Target, the molybdopterin synthase sulfur carrier subunit from Breoghania: MSETNLTSPVGTRRIQLRAGLVERAAMPFLDIPVPAQASAAALRAGIAEAYPELADVLGGCLLIAGDRVLGEDETVSAGMPLALVPPMRGG

Starting nanobody, numbered sequentially along the chain rather than by an antibody scheme: QVQLVESGGGLVQSGDSLRLSCTASGRLSDFILAGWYRQAPGKRRELVADIDSGGDTAYADSVKGRFTISRDNTKDTVYLQMNSLKPEDTAVYYCNALSLRSRYMYWGKGTQVTVSS

Backbone model:
Amino acid sequence: MSETNLTSPVGTRRIQLRAGLVERAAMPFLDIPVPAQASAAALRAGIAEAYPELADVLGGCLLIAGDRVLGEDETVSAGMPLALVPPMRGG
Amino acid sequence: QVQLVESGGGLVQSGDSLRLSCTASGRLSDFILAGWYRQAPGKRRELVADIDSGGDTAYADSVKGRFTISRDNTKDTVYLQMNSLKPEDTAVYYCNALSLRSRYMYWGKGTQVTVSS
Repeated sequence: MSETNLTSPVGTRRIQLRAGLVERAAMPFLDIPVPAQASAAALRAGIAEAYPELADVLGGCLLIAGDRVLGEDETVSAGMPLALVPPMRGG
Repeated sequence: QVQLVESGGGLVQSGDSLRLSCTASGRLSDFILAGWYRQAPGKRRELVADIDSGGDTAYADSVKGRFTISRDNTKDTVYLQMNSLKPEDTAVYYCNALSLRSRYMYWGKGTQVTVSS
């Protein structure tokens, strides 16, 4: 069964990919099967499970909810925009 | 704490070029990501282009080949060069940037771009 069954099905969250993550995932968005009100930990676990090809970079990425970086223990409310941002590269 | 100020918008004809500028009141080098969004009337705000601190970029399919994002940390400015403008590009354009220090995404007030046929 495709995880992207056309639109964002009930029980999924859409995450905007930014910058180089778009090319790495070969898509601009991820749709992951998590509760509408999910913790940052649940979001990371959901991404790693649904998109194993991202698992090795995920620990360095920032999760953004609305206008701020999510703390590890924070829970996002339903409908809040989500983004995944690649880590800062060293100089 | 940080302010982003857009400039360079205006009314132009189809086929024209514009360059938008977004200047940060703080050091742009503190930002790990900067980008441009746009919102046309009655539409959702959409990501147009972004650039990370390493120079990696991404573009919406509708603007690939016509728009180029760049950043100049010595001037604390992010640019969007918009070539071959079309009426469909008419929108308010917003700059945003993610500050590593504050861990907060900042937005400008927007600048209007109107492209007449």

The starting nanobody covered the target's Arg18–Val22 segment, a hydrophobic patch around Leu62, Ile64 and Val85, the Asp67–Val69 loop, and Met88 and Arg89 near the C terminus. All structures and effects on binding were computed, not measured. Each mutant was built on and compared with the template, the best design up to that point. Mutated residues belong to the binder, and their contact partners to the target.

L33W/Y104K replaced CDR1 Leu33, which lay against target Arg18 and Val85, and CDR3 Tyr104, which lay against Asp67 and Arg68. The pair was predicted to worsen binding greatly. No reliable complex emerged. Tryptophan may have crowded its site, or lysine may have been repelled by Arg68.

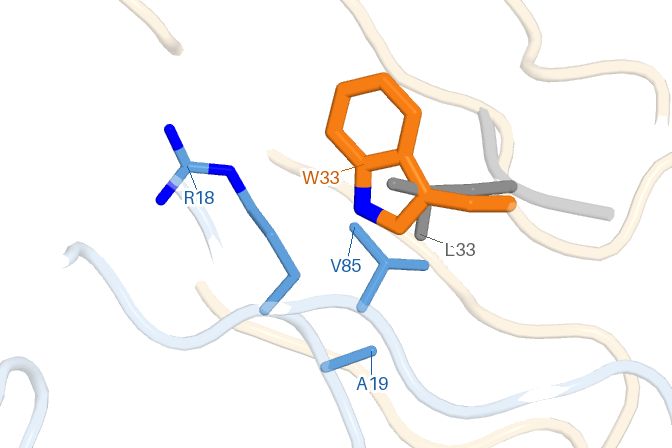
L33W near target Arg18, Ala19 and Val85, with the old side chain gray, the new one orange and the target blue. Here and below, any dashes link polar atoms that lie close in one sampled model; some don't hold up in repeat predictions, and the text doesn't count them.

D50W/M105R changed CDR2 Asp50, salt-bridged to target Arg18 and hydrogen-bonded to the Ala19 backbone, and CDR3 Met105, which paired backbones with Asp67. This mutant was expected to bind far less avidly than the template. Its placement was uncertain, but removing Arg18's counter-charge was a plausible cause.

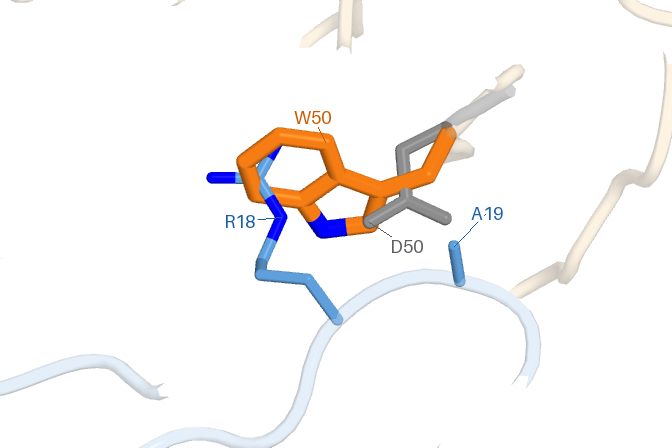
D50W, superposed on the template's pose, near target Arg18 and Ala19.

L33G/R103Y removed the Leu33 side chain from target Arg18 and Val85 and replaced CDR3 Arg103, which paired backbones with Val69. The modelled interaction was severely undermined. Without a dependable pose, a cavity left by glycine could only be suspected.

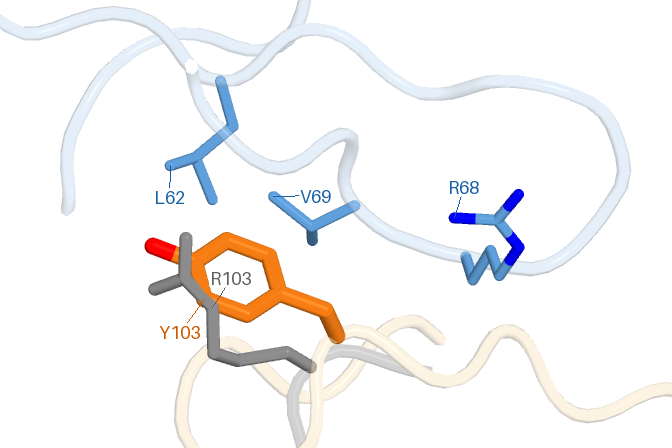
R103Y, superposed on the template's pose, near target Leu62, Arg68 and Val69.

L33I/L98E altered two leucines flanking target Val85, with CDR3 Leu98 also touching Ile64. Per the model, binding moved sharply downward, and no convincing pose remained. Glutamate would probably be costly to bury against this hydrophobic patch.

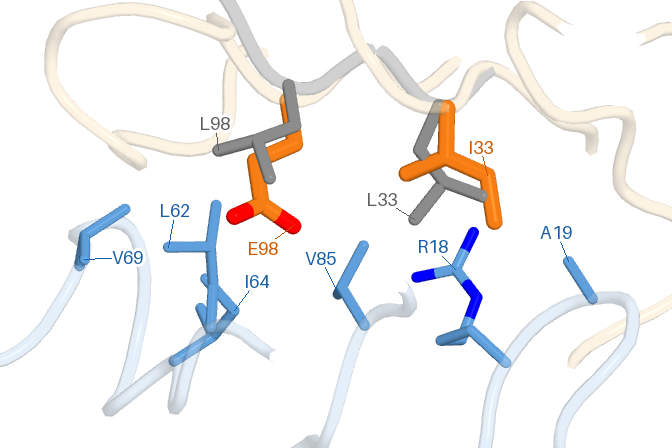
L33I/L98E, superposed on the template's pose, near target Arg18, Leu62, Ile64, Val69 and Val85.

L33T/N96F changed Leu33, beside target Arg18 and Val85, and CDR3 Asn96, which only grazed Arg18. The combination greatly impaired predicted binding. The complex could not be placed reliably; threonine may have covered Val85 poorly, or phenylalanine crowded Arg18.

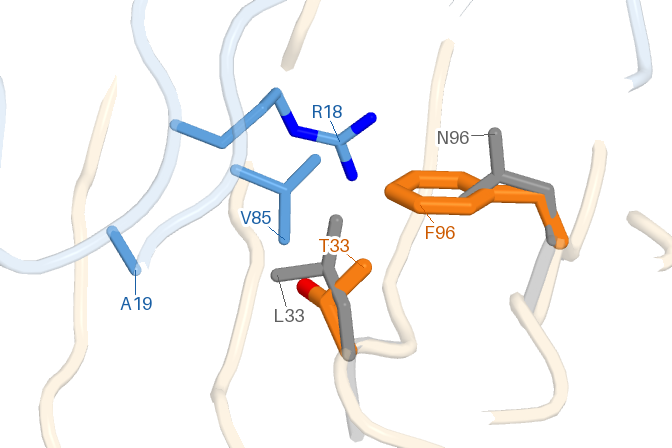
L33T/N96F, superposed on the template's pose, near target Arg18, Ala19 and Val85.

I32V/L33I modified CDR1 Ile32, which rested on target Leu62 and Met88, and Leu33, on Arg18 and Val85. This pair improved modelled binding and became the template. Both positions kept their partners, and Val32 also reached Val85. Binder Ser53 gained a hydrogen bond to the Arg89 backbone, and binder Leu98 met Val69. The reshaped aliphatic pair may have let the loops seat more closely. Ile33's tolerance here implicated glutamate in the L33I/L98E result.

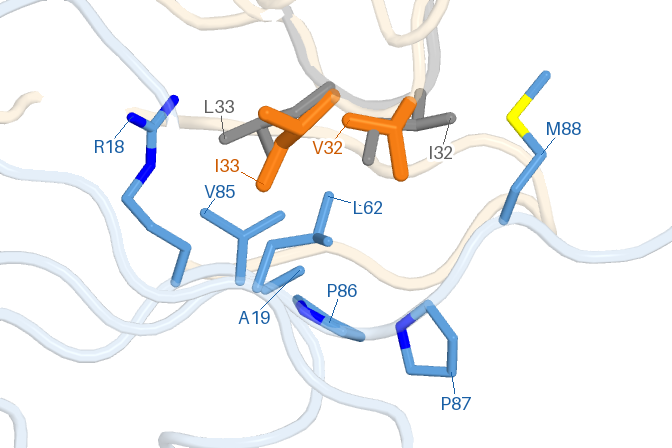
I32V/L33I near target Arg18, Leu62, Val85 and Met88.

S53E/G54Y replaced CDR2 Ser53, hydrogen-bonded to the target Arg89 backbone, and Gly54, which scarcely reached Arg89. The mutant was predicted to bind less avidly than the template. Tyr54 lay against Arg89 and bonded to its backbone, but Glu53 lost the serine's bond and binder Val32 left Leu62. The longer glutamate may have fitted poorly despite the nearby positive charge.

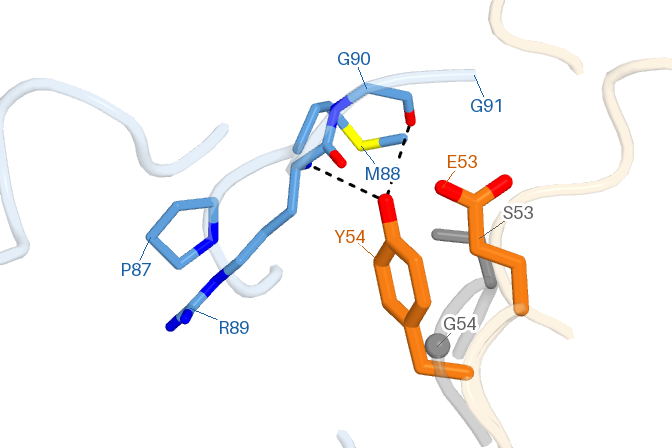
S53E/G54Y near target Pro87 through Gly91.

A58L/M105F enlarged CDR2 Ala58, which touched target Ala19 and Val22, and replaced Met105, by then against Ile64 and Asp67. The computed interaction was reinforced, and the mutant became the template. Leu58 additionally reached Arg18, while Phe105 retained the methionine's contacts. Binder Asp56 formed a salt bridge with Arg24, although binder Ile33 and Asp50 lost packing against Arg18. Fuller hydrophobic coverage may have helped, but neither mutation was tested alone.

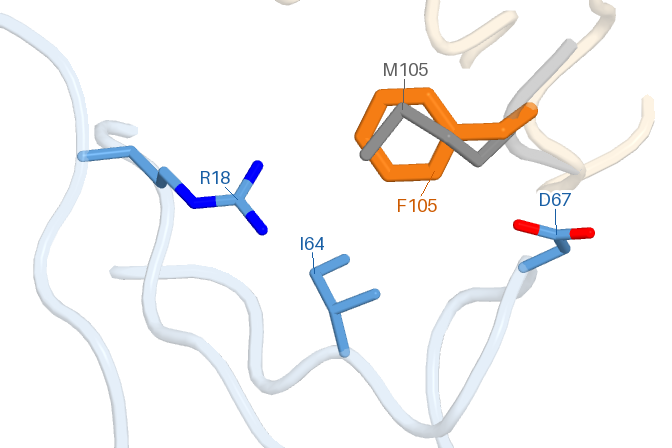
M105F near target Arg18, Ile64 and Asp67.

R103I/Y104F changed Arg103, paired with target Val69, and Tyr104, resting on Arg68. Predicted binding moved far below the template's. No trustworthy pose was available to explain this, though both mutations removed polar groups beside a charged target loop.

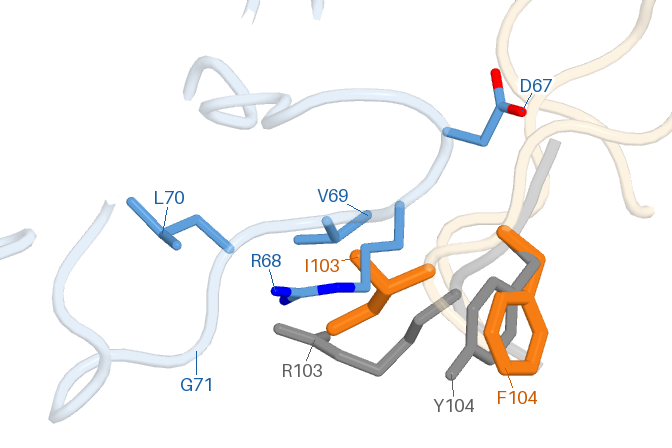
R103I/Y104F, superposed on the template's pose, near target Asp67 through Gly71.

L98M/Y104K replaced Leu98, against target Val69, and Tyr104, against Arg68. Together they greatly impaired binding in the model. Met98 touched both Ile64 and Val69, but Lys104 left Arg68 and only brushed Asp67, and binder Trp107 lost its hydrogen bond to Asp67. A new salt bridge from binder Asp52 to Arg89 did not compensate. Loss of the tyrosine, shared with L33W/Y104K, was the likelier cause.

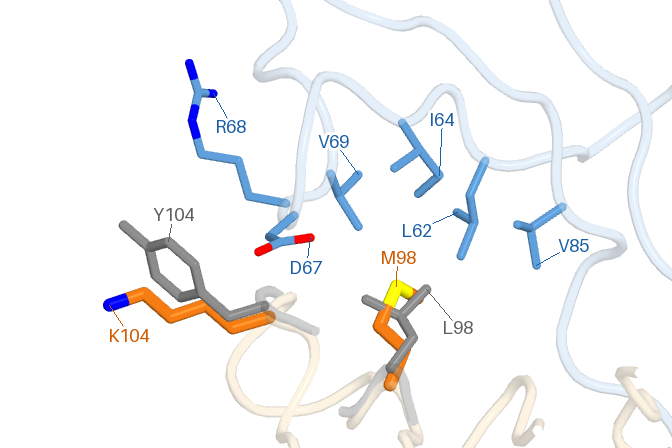
L98M/Y104K near target Ile64, Asp67, Arg68 and Val69.

G54W/L58S changed Gly54, hardly in contact with target Arg89, and Leu58, which covered Arg18, Ala19 and Val22. The pair was predicted to improve binding and was carried forward as the template. Trp54 lay against Arg89 and hydrogen-bonded to the Pro87 backbone, while Ser58 bonded to the Ala19 backbone. Binder Asp50 made a salt bridge with Arg18, binder Ile33 regained Arg18, and binder Asp52 bonded to the Gly20 backbone. The indole probably braced the target's tail, while serine may have left more room around Arg18.

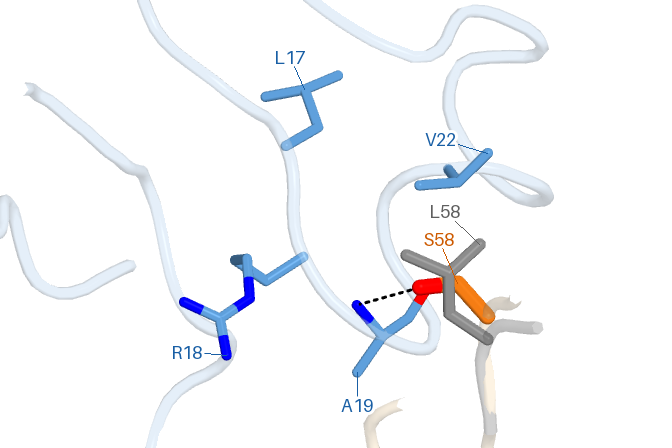
L58S near target Leu17, Arg18, Ala19 and Val22.

W54G/F105M reverted Trp54, on target Pro87 and Arg89, and Phe105, on Ile64 and Asp67. The mutant was expected to bind less avidly than the template. Gly54 made little contact, Met105 kept Asp67 but not Ile64, and binder Asp52 lost Gly20 and Pro86. At least one of the two rings therefore appeared to contribute.

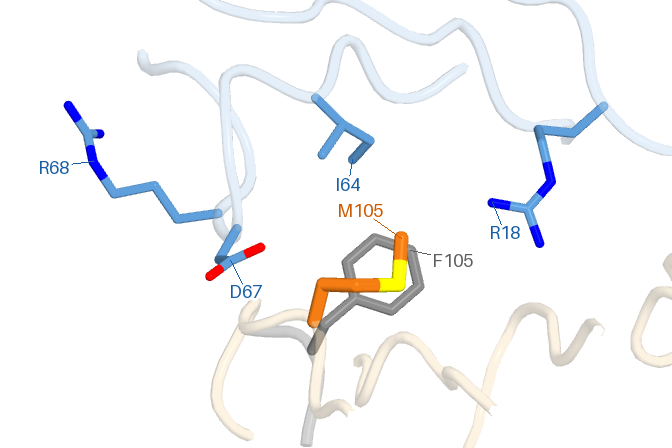
F105M near target Arg18, Ile64, Asp67 and Arg68.

S53V/S58L removed the serines hydrogen-bonded to the backbones of target Arg89 and Ala19, respectively. The predicted interaction was strongly undermined. Both bonds disappeared, as did the salt bridge from binder Asp50 to Arg18, although Val53 touched Met88 and Leu58 reached Arg18. Because an earlier template had accommodated Leu58, valine or the combined loss of hydroxyls seemed responsible.

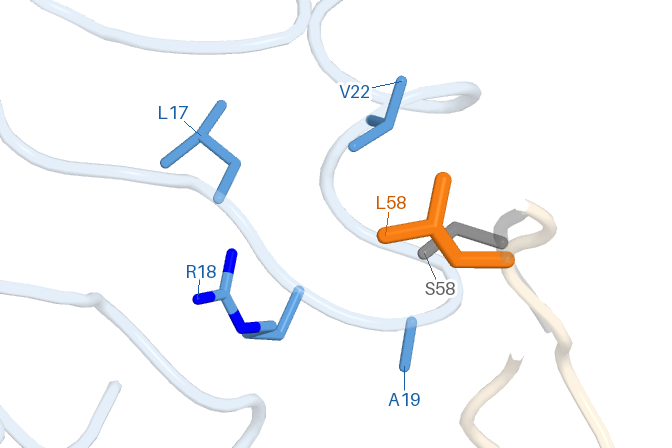
S58L near target Leu17, Arg18, Ala19 and Val22.

S29T/D52R altered CDR1 Ser29, at the fringe of target Met88, and Asp52, which touched Ala19 and Pro86 and bonded to the Gly20 backbone. Per the model, binding fell steeply, leaving no credible pose. A long cation probably suited neither this confined site nor the arginine-rich surface.

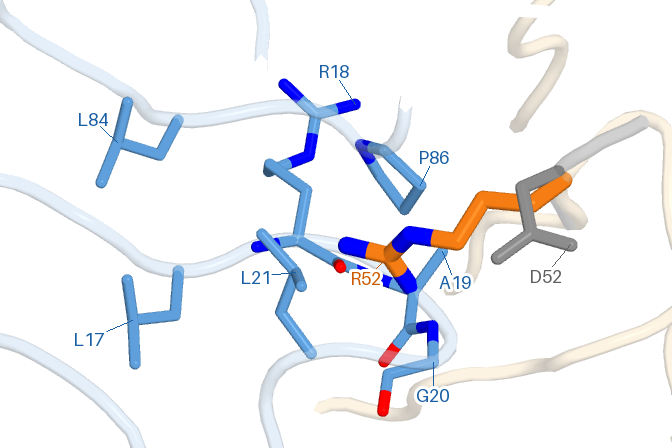
D52R, superposed on the template's pose, near target Arg18, Ala19, Gly20 and Pro86.

D30Y/R103K changed CDR1 Asp30, which only skimmed target Met88, and Arg103, paired with Val69. Predicted binding stayed about level, and the template was retained. Tyr30 remained peripheral, and Lys103 preserved the contacts with Val69, suggesting that the guanidinium group itself was dispensable.

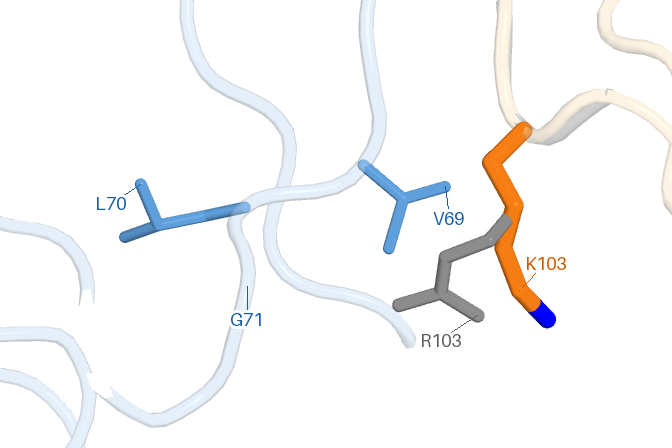
R103K near target Val69, Leu70 and Gly71.

D52Q/W54Y replaced Asp52, on target Ala19, Gly20 and Pro86, and Trp54, on Pro87 and Arg89. The pair greatly worsened modelled binding. Gln52 bonded instead to the Pro86 and Pro87 backbones, and Tyr54 to that of Arg89, while binder Ser53 lost its Arg89 bond and binder Val32 left Leu62. The new bonds apparently came at the expense of a better arrangement.

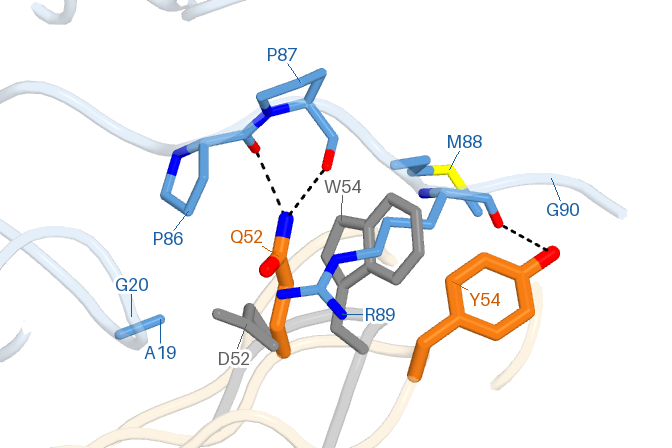
D52Q/W54Y near target Ala19, Gly20 and Pro86 through Gly90.

V32R/S53E put charges in place of Val32, on target Leu62 and Met88, and Ser53, on Met88 and Arg89. The mutant was predicted to bind far less avidly than the template. Arg32 abandoned Leu62 for the Pro86 and Pro87 backbones, Glu53 again made almost no contact, and binder Asp52 lost Gly20 and Pro86. Long charged side chains seemed ill suited to this largely nonpolar stretch.

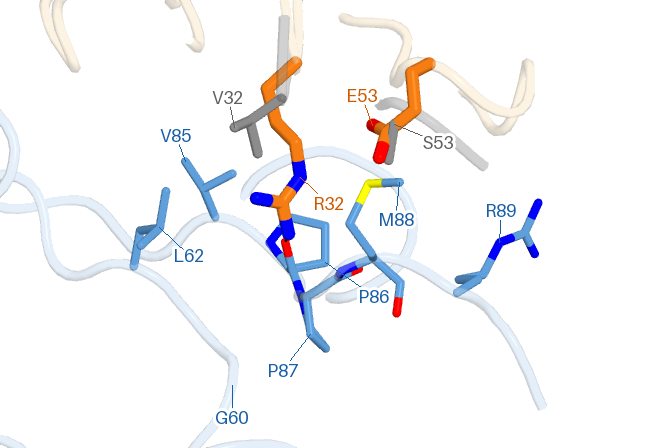
V32R/S53E near target Leu62 and Val85 through Arg89.

The best design overall was the G54W/L58S mutant, which differed from the start by I32V/L33I/G54W/A58S/M105F. It had a confidently modelled interface and far better predicted binding than the starting nanobody.

Final sequence: QVQLVESGGGLVQSGDSLRLSCTASGRLSDFVIAGWYRQAPGKRRELVADIDSWGDTSYADSVKGRFTISRDNTKDTVYLQMNSLKPEDTAVYYCNALSLRSRYFYWGKGTQVTVSS

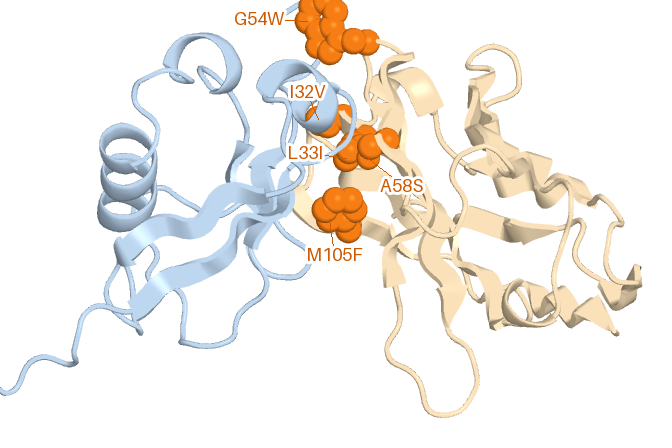
The final complex, with the target pale blue, the binder pale orange and side chains differing from the start as orange spheres.

With the caveat that mutations were always tested in pairs, the predictions favored aliphatic binder residues over the target's hydrophobic patch: Val32 on Leu62 and Met88, Ile33 on Val85, and Leu98 on Val69. In CDR2, they favored short polar side chains, with Asp50 countering target Arg18, and Asp52, Ser53 and Ser58 bonding to exposed target backbone, alongside a large aromatic, Trp54, against Arg89. In CDR3, they favored backbone pairing with target Val69 and Asp67, arginine or lysine at 103, tyrosine at 104 and phenylalanine at 105. They disfavored mutants that put charge at 32, 53 or 98, replaced Asp50, Asp52 or Tyr104, or made position 33 tiny, polar or bulky.